Client: My target is OR486: MPSEEEEKRRAKQVAKEKILEQNPSSKVQVRRVQKQGNTIRVELEITENGKKTNITVEVEKQGNTFTVKRITETVGSLEHHHHHH

My starting antibody Fv, with heavy (HC) and light (LC) chains each numbered sequentially, is: VH: DVQLQESGPSLVKPSQTLSLTCSVTGDSVSEGYWSWIRKFPGNRLEYMGYVYYEGDAYYNPSLKSRISITRDTSKNQYYLDLNSVTTEDTATYYCANDSLSYWGQGTLVTVSA VL: DIVLTQSPATLSVTPGNSVSLSCRASQSVERNLHWYQQKSHESPRLLIKYAEYSESGIPSRFRGRGRGTRFRLSINSVETEDFGMYFCQQSLVSPDTFGGGTKLEIK

Folding the sequences together gives this model.
Amino acid sequence: MPSEEEEKRRAKQVAKEKILEQNPSSKVQVRRVQKQGNTIRVELEITENGKKTNITVEVEKQGNTFTVKRITETVGSLEHHHHHH
Amino acid sequence: DVQLQESGPSLVKPSQTLSLTCSVTGDSVSEGYWSWIRKFPGNRLEYMGYVYYEGDAYYNPSLKSRISITRDTSKNQYYLDLNSVTTEDTATYYCANDSLSYWGQGTLVTVSA
Amino acid sequence: DIVLTQSPATLSVTPGNSVSLSCRASQSVERNLHWYQQKSHESPRLLIKYAEYSESGIPSRFRGRGRGTRFRLSINSVETEDFGMYFCQQSLVSPDTFGGGTKLEIK
């Protein structure tokens, strides 16, 4: 039975890889990882050309599979939804 | 930019505790994940573990009974404590961020009587 | 633990020529394989992350490829500043592990 820490680690890595597919030149830093049932929210900071952007990646756990379901950009107090499959 | 700097003793006696500090600038240890890695003579690298934003830590199972990684958010520092050292713990110790994209310069710690 | 085996252990090359370094994992790490350079008296420098993505500031002559258990780092037209140690590292299965390194040296 995987621990919550193991699940968070897997979600973190899936999220980082998905973000790099879209932002190949970026530096990606994980800020927080929060589990809510079978959804794991990975909060990231992306740095590209000196510009920092906050992104939340929602990862859904189904058995041993971790799938990105949603990417949301957060700028200051604003949040932009970006839907992924 | 993020900078990390290791500090602590360069010589530790067997059976003592090796204690190192990583000072971080350009980022906050109150968020994210912060790692320790060591490099043995002969170029073997070992990932030791991390502390993360809630203050909990992960430790390499090879070290779990001897290792503690903690942080002090007010000083923006995090720490490595390795108990009961032997000469086999002689290595260069590095602190690094989660993605291992920023590394300290490393500090050689020799364990010798 | 996942064992990463790097070959060759030492690779001698004349500057201007191209080389390819190998990293083999004992089980699949998917694309969770990263490449580092370490020169004498320096800390490791991340070159390639997730098998193929260059870290910011890394020259385009460094390219990574692979998936699963077999990975390669290519250096096109090696420059004198490229000599040193190269390590692969996997981050899929805890604990993270490193390969034993390839020493790139002048022929």
């Amino acid at each position: 039975m995987p621990s919550e820490e193991e699940e968070k680690r897997r979600a973190k890595q899936v999220a980082k890889e998905k973000i790099l597919e879209q932002n190949p030149s970026s530096k990606v830093q994980v800020r927080r990882v929060q589990k809510q049932g079978n959804t794991i929210r990975v909060e990231l900071e992306i740095t590209e050309n000196g510009k920092k952007t906050n992104i939340t990646v929602e990862v859904e756990k189904q058995g041993n599979t971790f799938t990105v379901k949603r990417i949301t950009e957060t700028v200051g107090s604003l949040e932009h939804h970006h839907h992924h499959h | 930019d993020v900078q990390l700097q290791e500090s602590g003793p360069s010589l530790v006696k067997p059976s003592q505790t090796l204690s190192l500090t990583c000072s971080v600038t350009g980022d906050s240890v109150s968020e994210g994940y912060w790692s320790w890695i060591r490099k043995f003579p002969g170029n073997r690298l070992e990932y030791m573990g991390y502390v993360y934003y809630e203050g909990d830590a992960y430790y390499n199972p090879s070290l779990k009974s001897r290792i503690s990684i903690t942080r002090d958010t007010s000083k923006n520092q995090y720490y490595l404590d390795l108990n009961s050292v032997t000469t086999e713990d002689t290595a260069t110790y590095y602190c690094a961020n989660d993605s291992l994209s920023y590394w300290g310069q490393g500090t050689l710690v020799t364990v010798s009587a | 633990d996942i064992v990463l085996t790097q070959s060759p252990a030492t690779l001698s090359v004349t500057p201007g020529n191209s080389v390819s370094l190998s990293c083999r994992a004992s089980q699949s790490v998917e694309r969770n394989l990263h490449w580092y350079q370490q020169k004498s008296h320096e800390s490791p420098r991340l070159l390639i992350k997730y098998a193929e993505y260059s870290e910011s500031g890394i020259p385009s002559r460094f390219r990574g490829r692979g998936r699963g258990t077999r990975f390669r780092l290519s250096i096109n037209s090696v420059e004198t500043e490229d000599f040193g140690m190269y390590f692969c590292q996997q981050s899929l299965v805890s604990p993270d592990t490193f390969g034993g390194g390839t020493k790139l040296e002048i022929k």

Consultant: All structures and binding outcomes here are computed predictions, not measurements.

Client: Where does the LC Y53V plus LC S91T variant land relative to the start?

Consultant: Far below it, in prediction. LC Y53 originally rests against target L20, E21 and P24, and the LC S91 backbone hydrogen-bonds to target Q13. The variant has no reliable pose. Valine may cover too little surface, but neither edit is isolated.

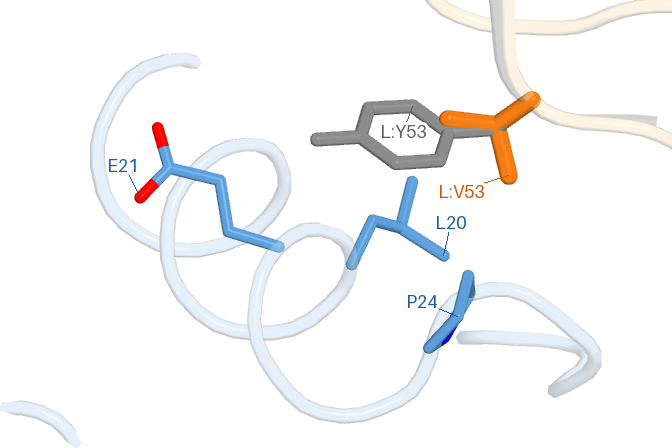
LC Y53V beside target L20, E21 and P24, with the old side chain gray, the new orange and the target's residues blue. Each close-up shows one of several predicted models, with close polar atoms joined by dashes; the discussion ignores those that don't recur across predictions.

Client: True or false: HC Y52R with LC Y50D changes binding very little.

Consultant: False; predicted binding deteriorates sharply. HC Y52 hydrogen-bonds to target E5, and LC Y50 covers target K16, E17 and L20. No convincing complex emerges after the edits, perhaps partly because aspartate repels E17.

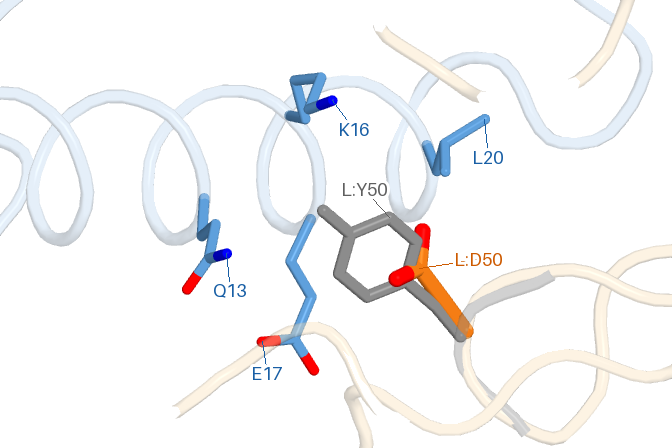
LC Y50D near target K16, E17 and L20, overlaid on the earlier pose.

Client: Would ordering LC E55F give me a better binder?

Consultant: No, a worse one is predicted. Phenylalanine still touches target K27 but cannot keep glutamate's salt bridge, so the charge probably matters. LC K49 also loses its hydrogen bond to the target S26 backbone.

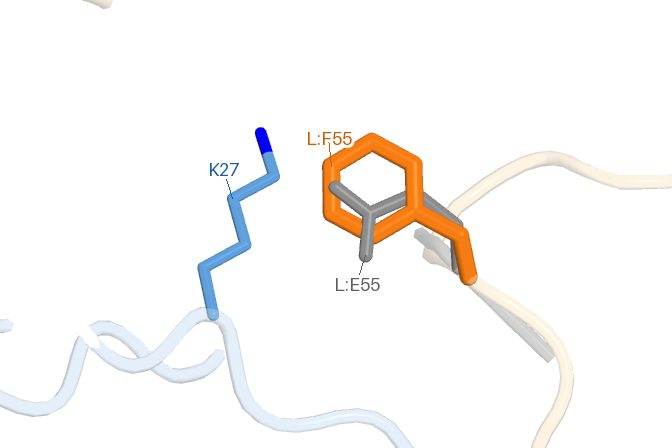
LC E55F beside target K27.

Client: Where does HC G32Q with HC N97S land?

Consultant: Far lower in the predictions. HC G32 pairs backbone to backbone with target R31, and HC N97 hydrogen-bonds to target Q29. Glutamine may crowd that close backbone approach, though the variant has no dependable pose to confirm it.

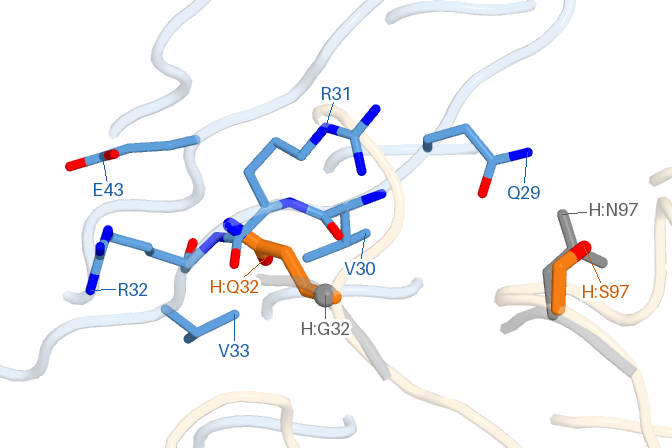
HC G32Q and N97S near target Q29 through V33, overlaid on the earlier pose.

Client: True or false: HC E31L with LC S56W makes little difference.

Consultant: False; modelled binding weakens. HC E31's salt bridge with target R32 gives way to a glancing leucine contact with target R31. LC S56 sits against target K27, whereas tryptophan only grazes it and target S25. Either loss could contribute.

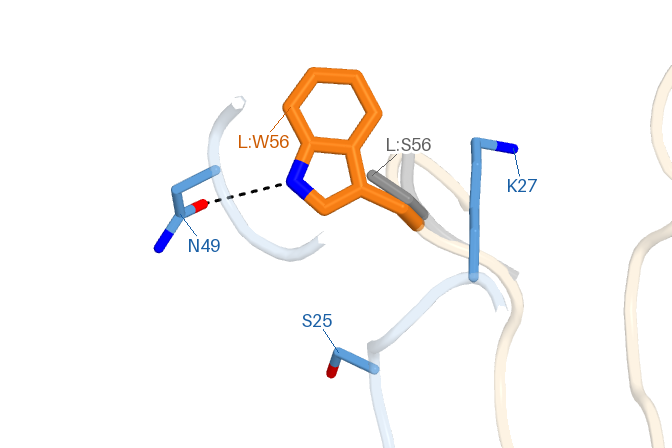
LC S56W near target S25 and K27.

Client: Would LC E55W with LC S94D be a better order?

Consultant: No, expect a far worse binder. LC E55 pairs with target K27 and LC S94 leans on target R9, but the variant cannot be placed confidently. Removing the acid beside K27 is again a plausible cause.

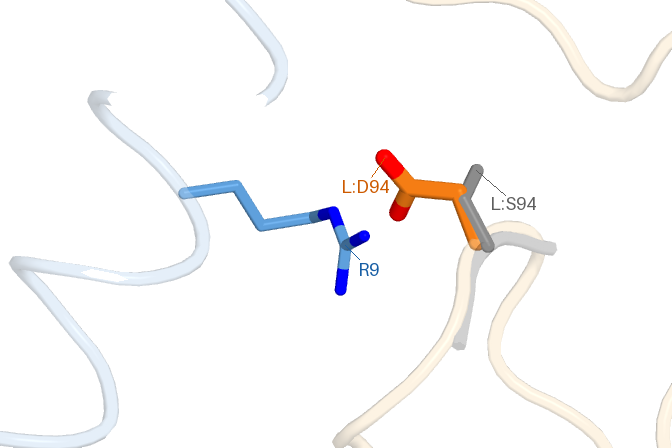
LC S94D beside target R9, overlaid on the earlier pose.

Client: Where does HC D27N with HC Y33M fall?

Consultant: Far below the start, as modelled. The edits remove a charge paired with target R31 and a ring lying against target K12, V30 and V33. Both may matter, but the new pose is too uncertain to say.

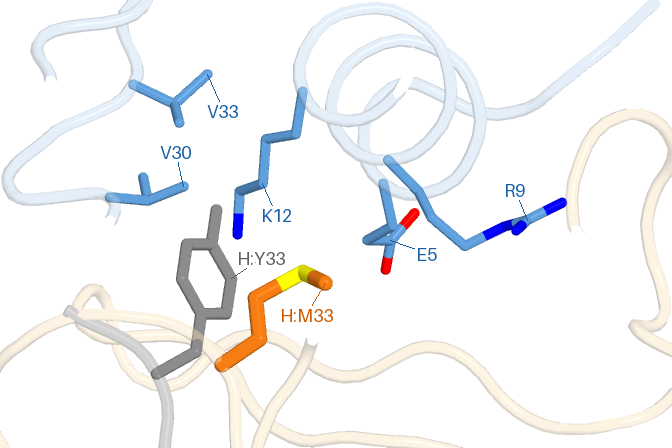
HC Y33M near target K12, V30 and V33.

Client: True or false: LC L92I changes binding very little.

Consultant: True, in prediction. Leucine's backbone hydrogen bond to target R9 goes, and isoleucine only brushes target R9, R10 and Q13. That bond appears dispensable here.

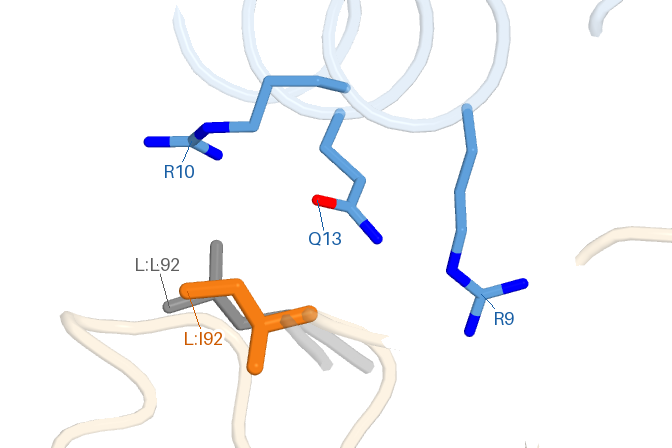
LC L92I near target R9, R10 and Q13.

Client: Would HC Y102K give me a better binder?

Consultant: No, it is predicted to be worse. Tyrosine rests against target K27, whereas lysine puts a like charge there, probably repelling it. The salt bridge from LC E55 to K27 also disappears.

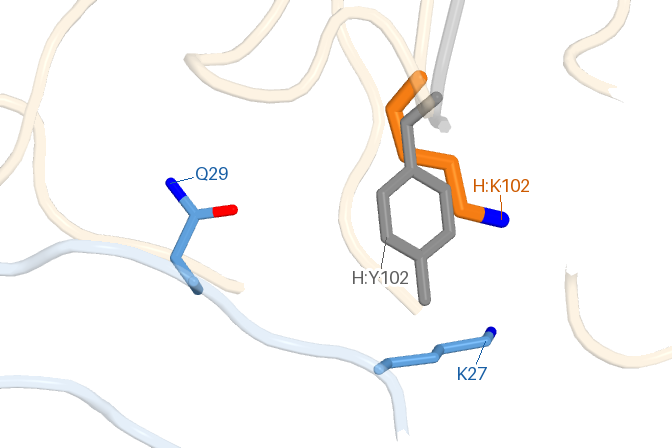
HC Y102K near target K27 and Q29.

Client: Where does LC R31S with LC S56D land?

Consultant: Its prediction is below the start, which is still the working design. LC R31's packing and salt bridge with target E17 shrink to a serine hydrogen bond. LC D56 keeps serine's contact with target K27 but adds no salt bridge, apparently offering little compensation.

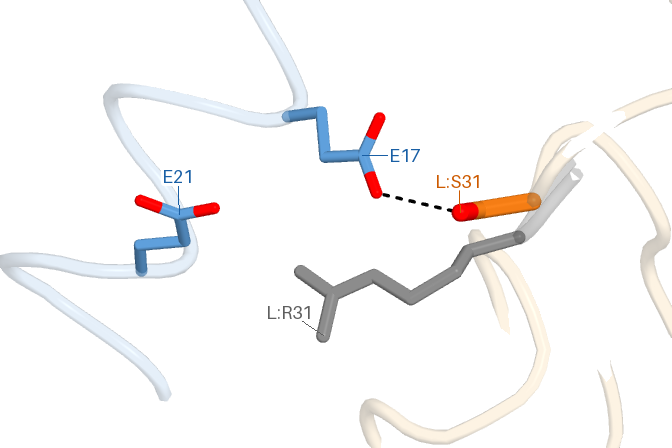
LC R31S near target E17 and E21.

Client: True or false: HC S101D with LC L92Y changes little.

Consultant: False; predicted binding improves, and this becomes the working design. HC S101 has no lasting target contact, while aspartate forms a salt bridge with target K27. LC Y92 trades leucine's backbone bond to target R9 for packing and a hydrogen bond with target R10. Both look useful, though their shares are unknown.

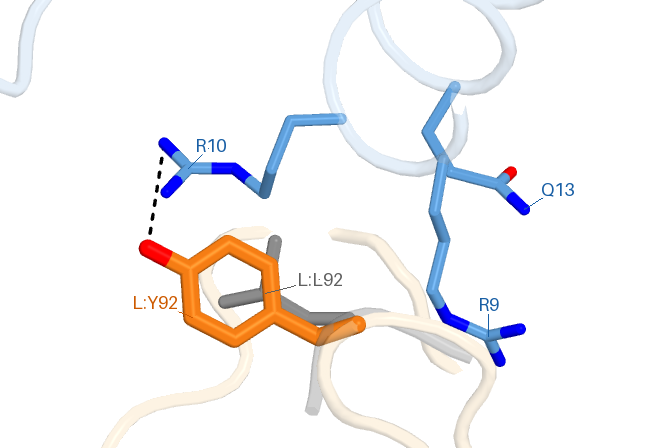
LC L92Y near target R9, R10 and Q13.

Client: Where does LC R31F with LC Y50R land against that?

Consultant: Far below it, as computed. Phenylalanine loses LC R31's hold on target E17. The new LC R50 forms its own salt bridge to E17 but gives up tyrosine's contacts with target Q13 and K16. Relocating the charge seemingly cannot replace the original arrangement.

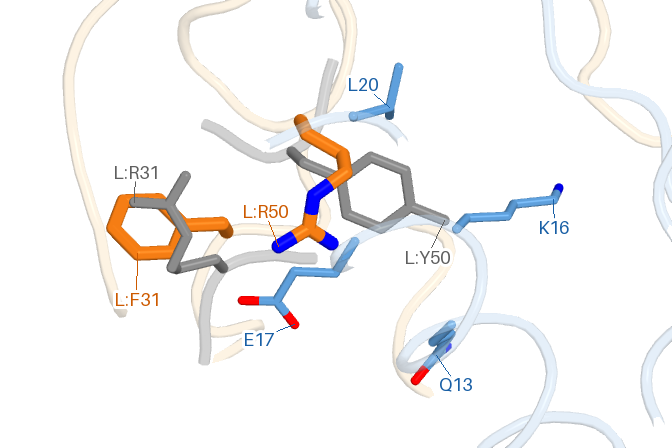
LC Y50R and R31F near target Q13, K16, E17 and L20.

Client: Would ordering LC Y92H with LC S94D improve on the working design?

Consultant: No, expect weaker binding. Histidine makes backbone bonds to target R9 and Q13 but loses tyrosine's grip on target R10. Aspartate exchanges serine's hydrogen bonds to target E6 and R9 for a salt bridge with R9, which apparently falls short of covering the losses.

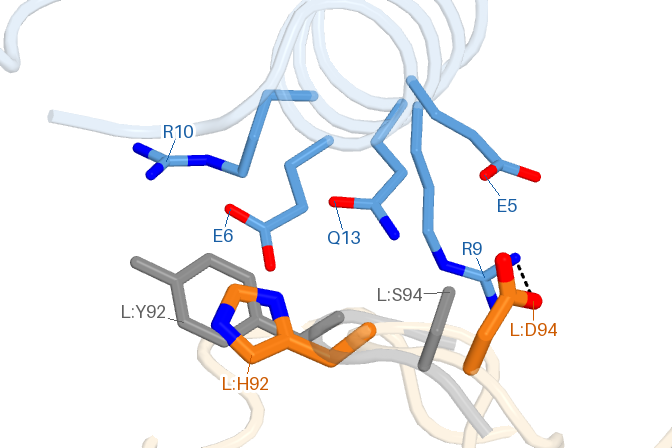
LC Y92H and S94D near target E6, R9, R10 and Q13.

Client: True or false: LC S91T alone changes binding very little.

Consultant: True, as modelled, so it is not kept. Threonine retains the backbone bond to target R9 and drops serine's bond to target Q13. This tolerance points to LC Y53V as the first variant's problem, although the background differs.

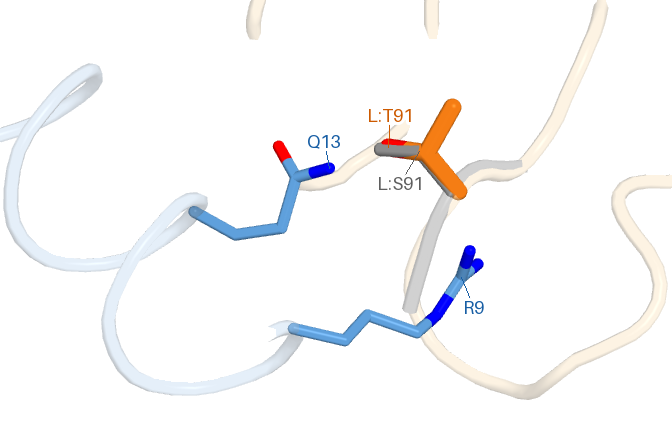
LC S91T near target R9 and Q13.

Client: Would LC S91T together with LC V93Q give me a better binder?

Consultant: Yes, a better one is predicted, and both edits join the working design. Threonine again keeps only the bond to target R9. Glutamine skims target E6 and R9, where valine skims just R9. Since threonine alone is neutral, glutamine seems to make the difference, but these faint contacts don't explain how.

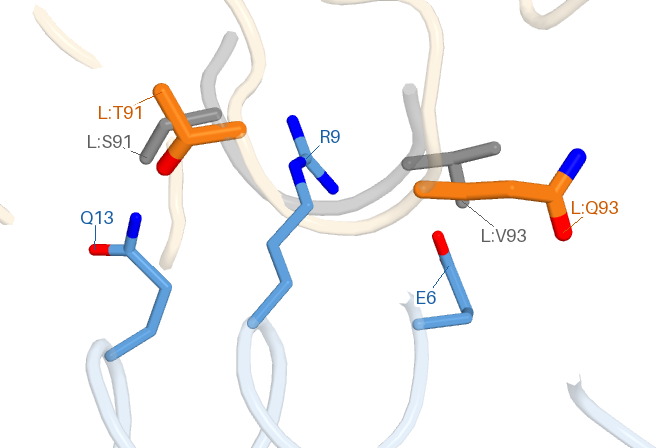
LC S91T and V93Q near target E6, R9 and Q13.

Client: Where does HC D98E land relative to that?

Consultant: Above it in prediction, so it is carried forward. Aspartate forms salt bridges with target K12 and K16. Glutamate keeps only the one to K16, but also lies against target V30 and hydrogen-bonds to its backbone. The extra methylene probably supplies the reach. Other contacts shift too, with LC N32 settling against target Q13.

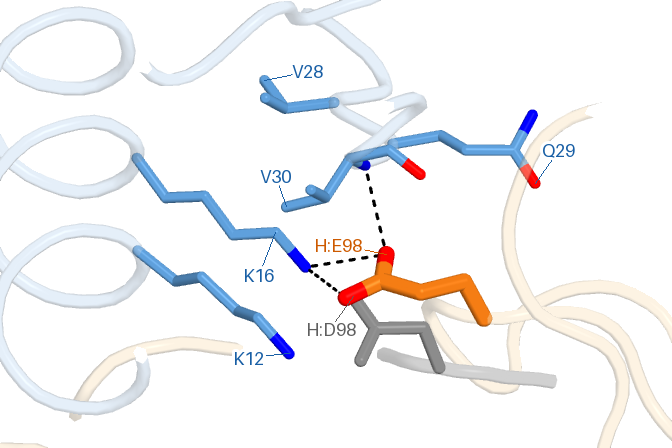
HC D98E near target K12, K16 and V30.

Client: True or false: LC N32S makes little difference.

Consultant: True; computed binding is on par, and the working design stands. Asparagine's packing against target Q13 becomes a serine hydrogen bond, apparently an even trade.

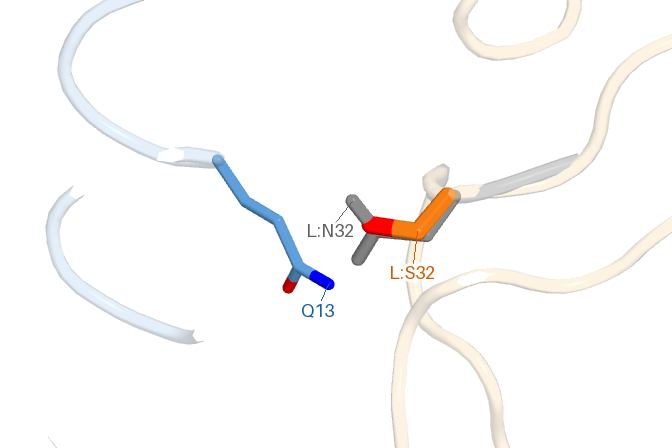
LC N32S beside target Q13.

Client: Would HC E31R with LC N32S give me a better binder?

Consultant: No, expect an equivalent one, so neither edit is kept. Serine again bonds to target Q13. Arginine swaps glutamate's salt bridge with target R32 for one with target E45, while pressing against the like-charged target R31. The gains and costs may cancel.

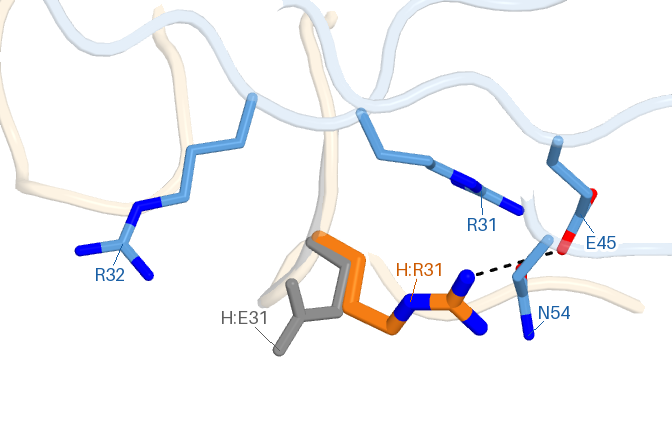
HC E31R near target R31, R32 and E45.

Client: Which design is best overall?

Consultant: The one carrying HC D98E and S101D with LC S91T, L92Y and V93Q. It has a confidently modelled interface and is predicted to bind far better than the start: VH: DVQLQESGPSLVKPSQTLSLTCSVTGDSVSEGYWSWIRKFPGNRLEYMGYVYYEGDAYYNPSLKSRISITRDTSKNQYYLDLNSVTTEDTATYYCANESLDYWGQGTLVTVSA VL: DIVLTQSPATLSVTPGNSVSLSCRASQSVERNLHWYQQKSHESPRLLIKYAEYSESGIPSRFRGRGRGTRFRLSINSVETEDFGMYFCQQTYQSPDTFGGGTKLEIK

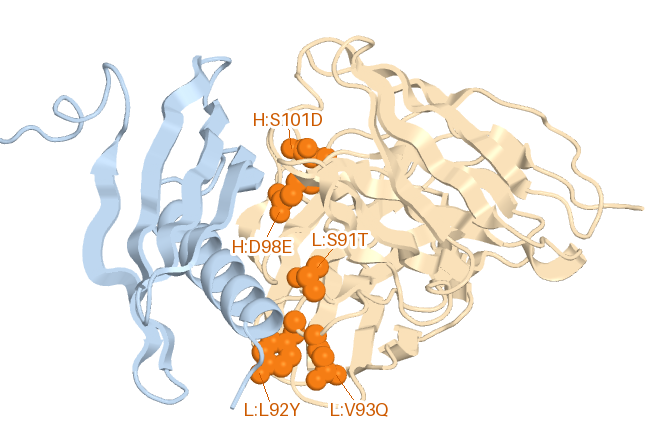
The final complex, with the target pale blue, the binder pale orange and side chains that differ from the start as orange spheres.

Client: What does this target want from a binder?

Consultant: The predictions favor acids facing its basic residues: HC D27 at target R31, HC E98 at target K16, and HC D101 and LC E55 at target K27. LC R31 supplies the opposite charge for target E17. They also favor tyrosines, which offer broad packing surfaces: HC Y33 on target K12 and V30, LC Y50 and Y53 around target L20, and LC Y92 on target R10. Glycine at HC 32 probably leaves room for backbone pairing, and glutamine is favored at LC 93 alongside LC T91.

LC 32 tolerates serine, and HC 31 accepts arginine alongside it. Avoid a positive charge at HC 102, aromatics replacing LC E55, and smaller or charged replacements for those tyrosines. Many of these preferences come from paired edits, so individual roles remain inferences.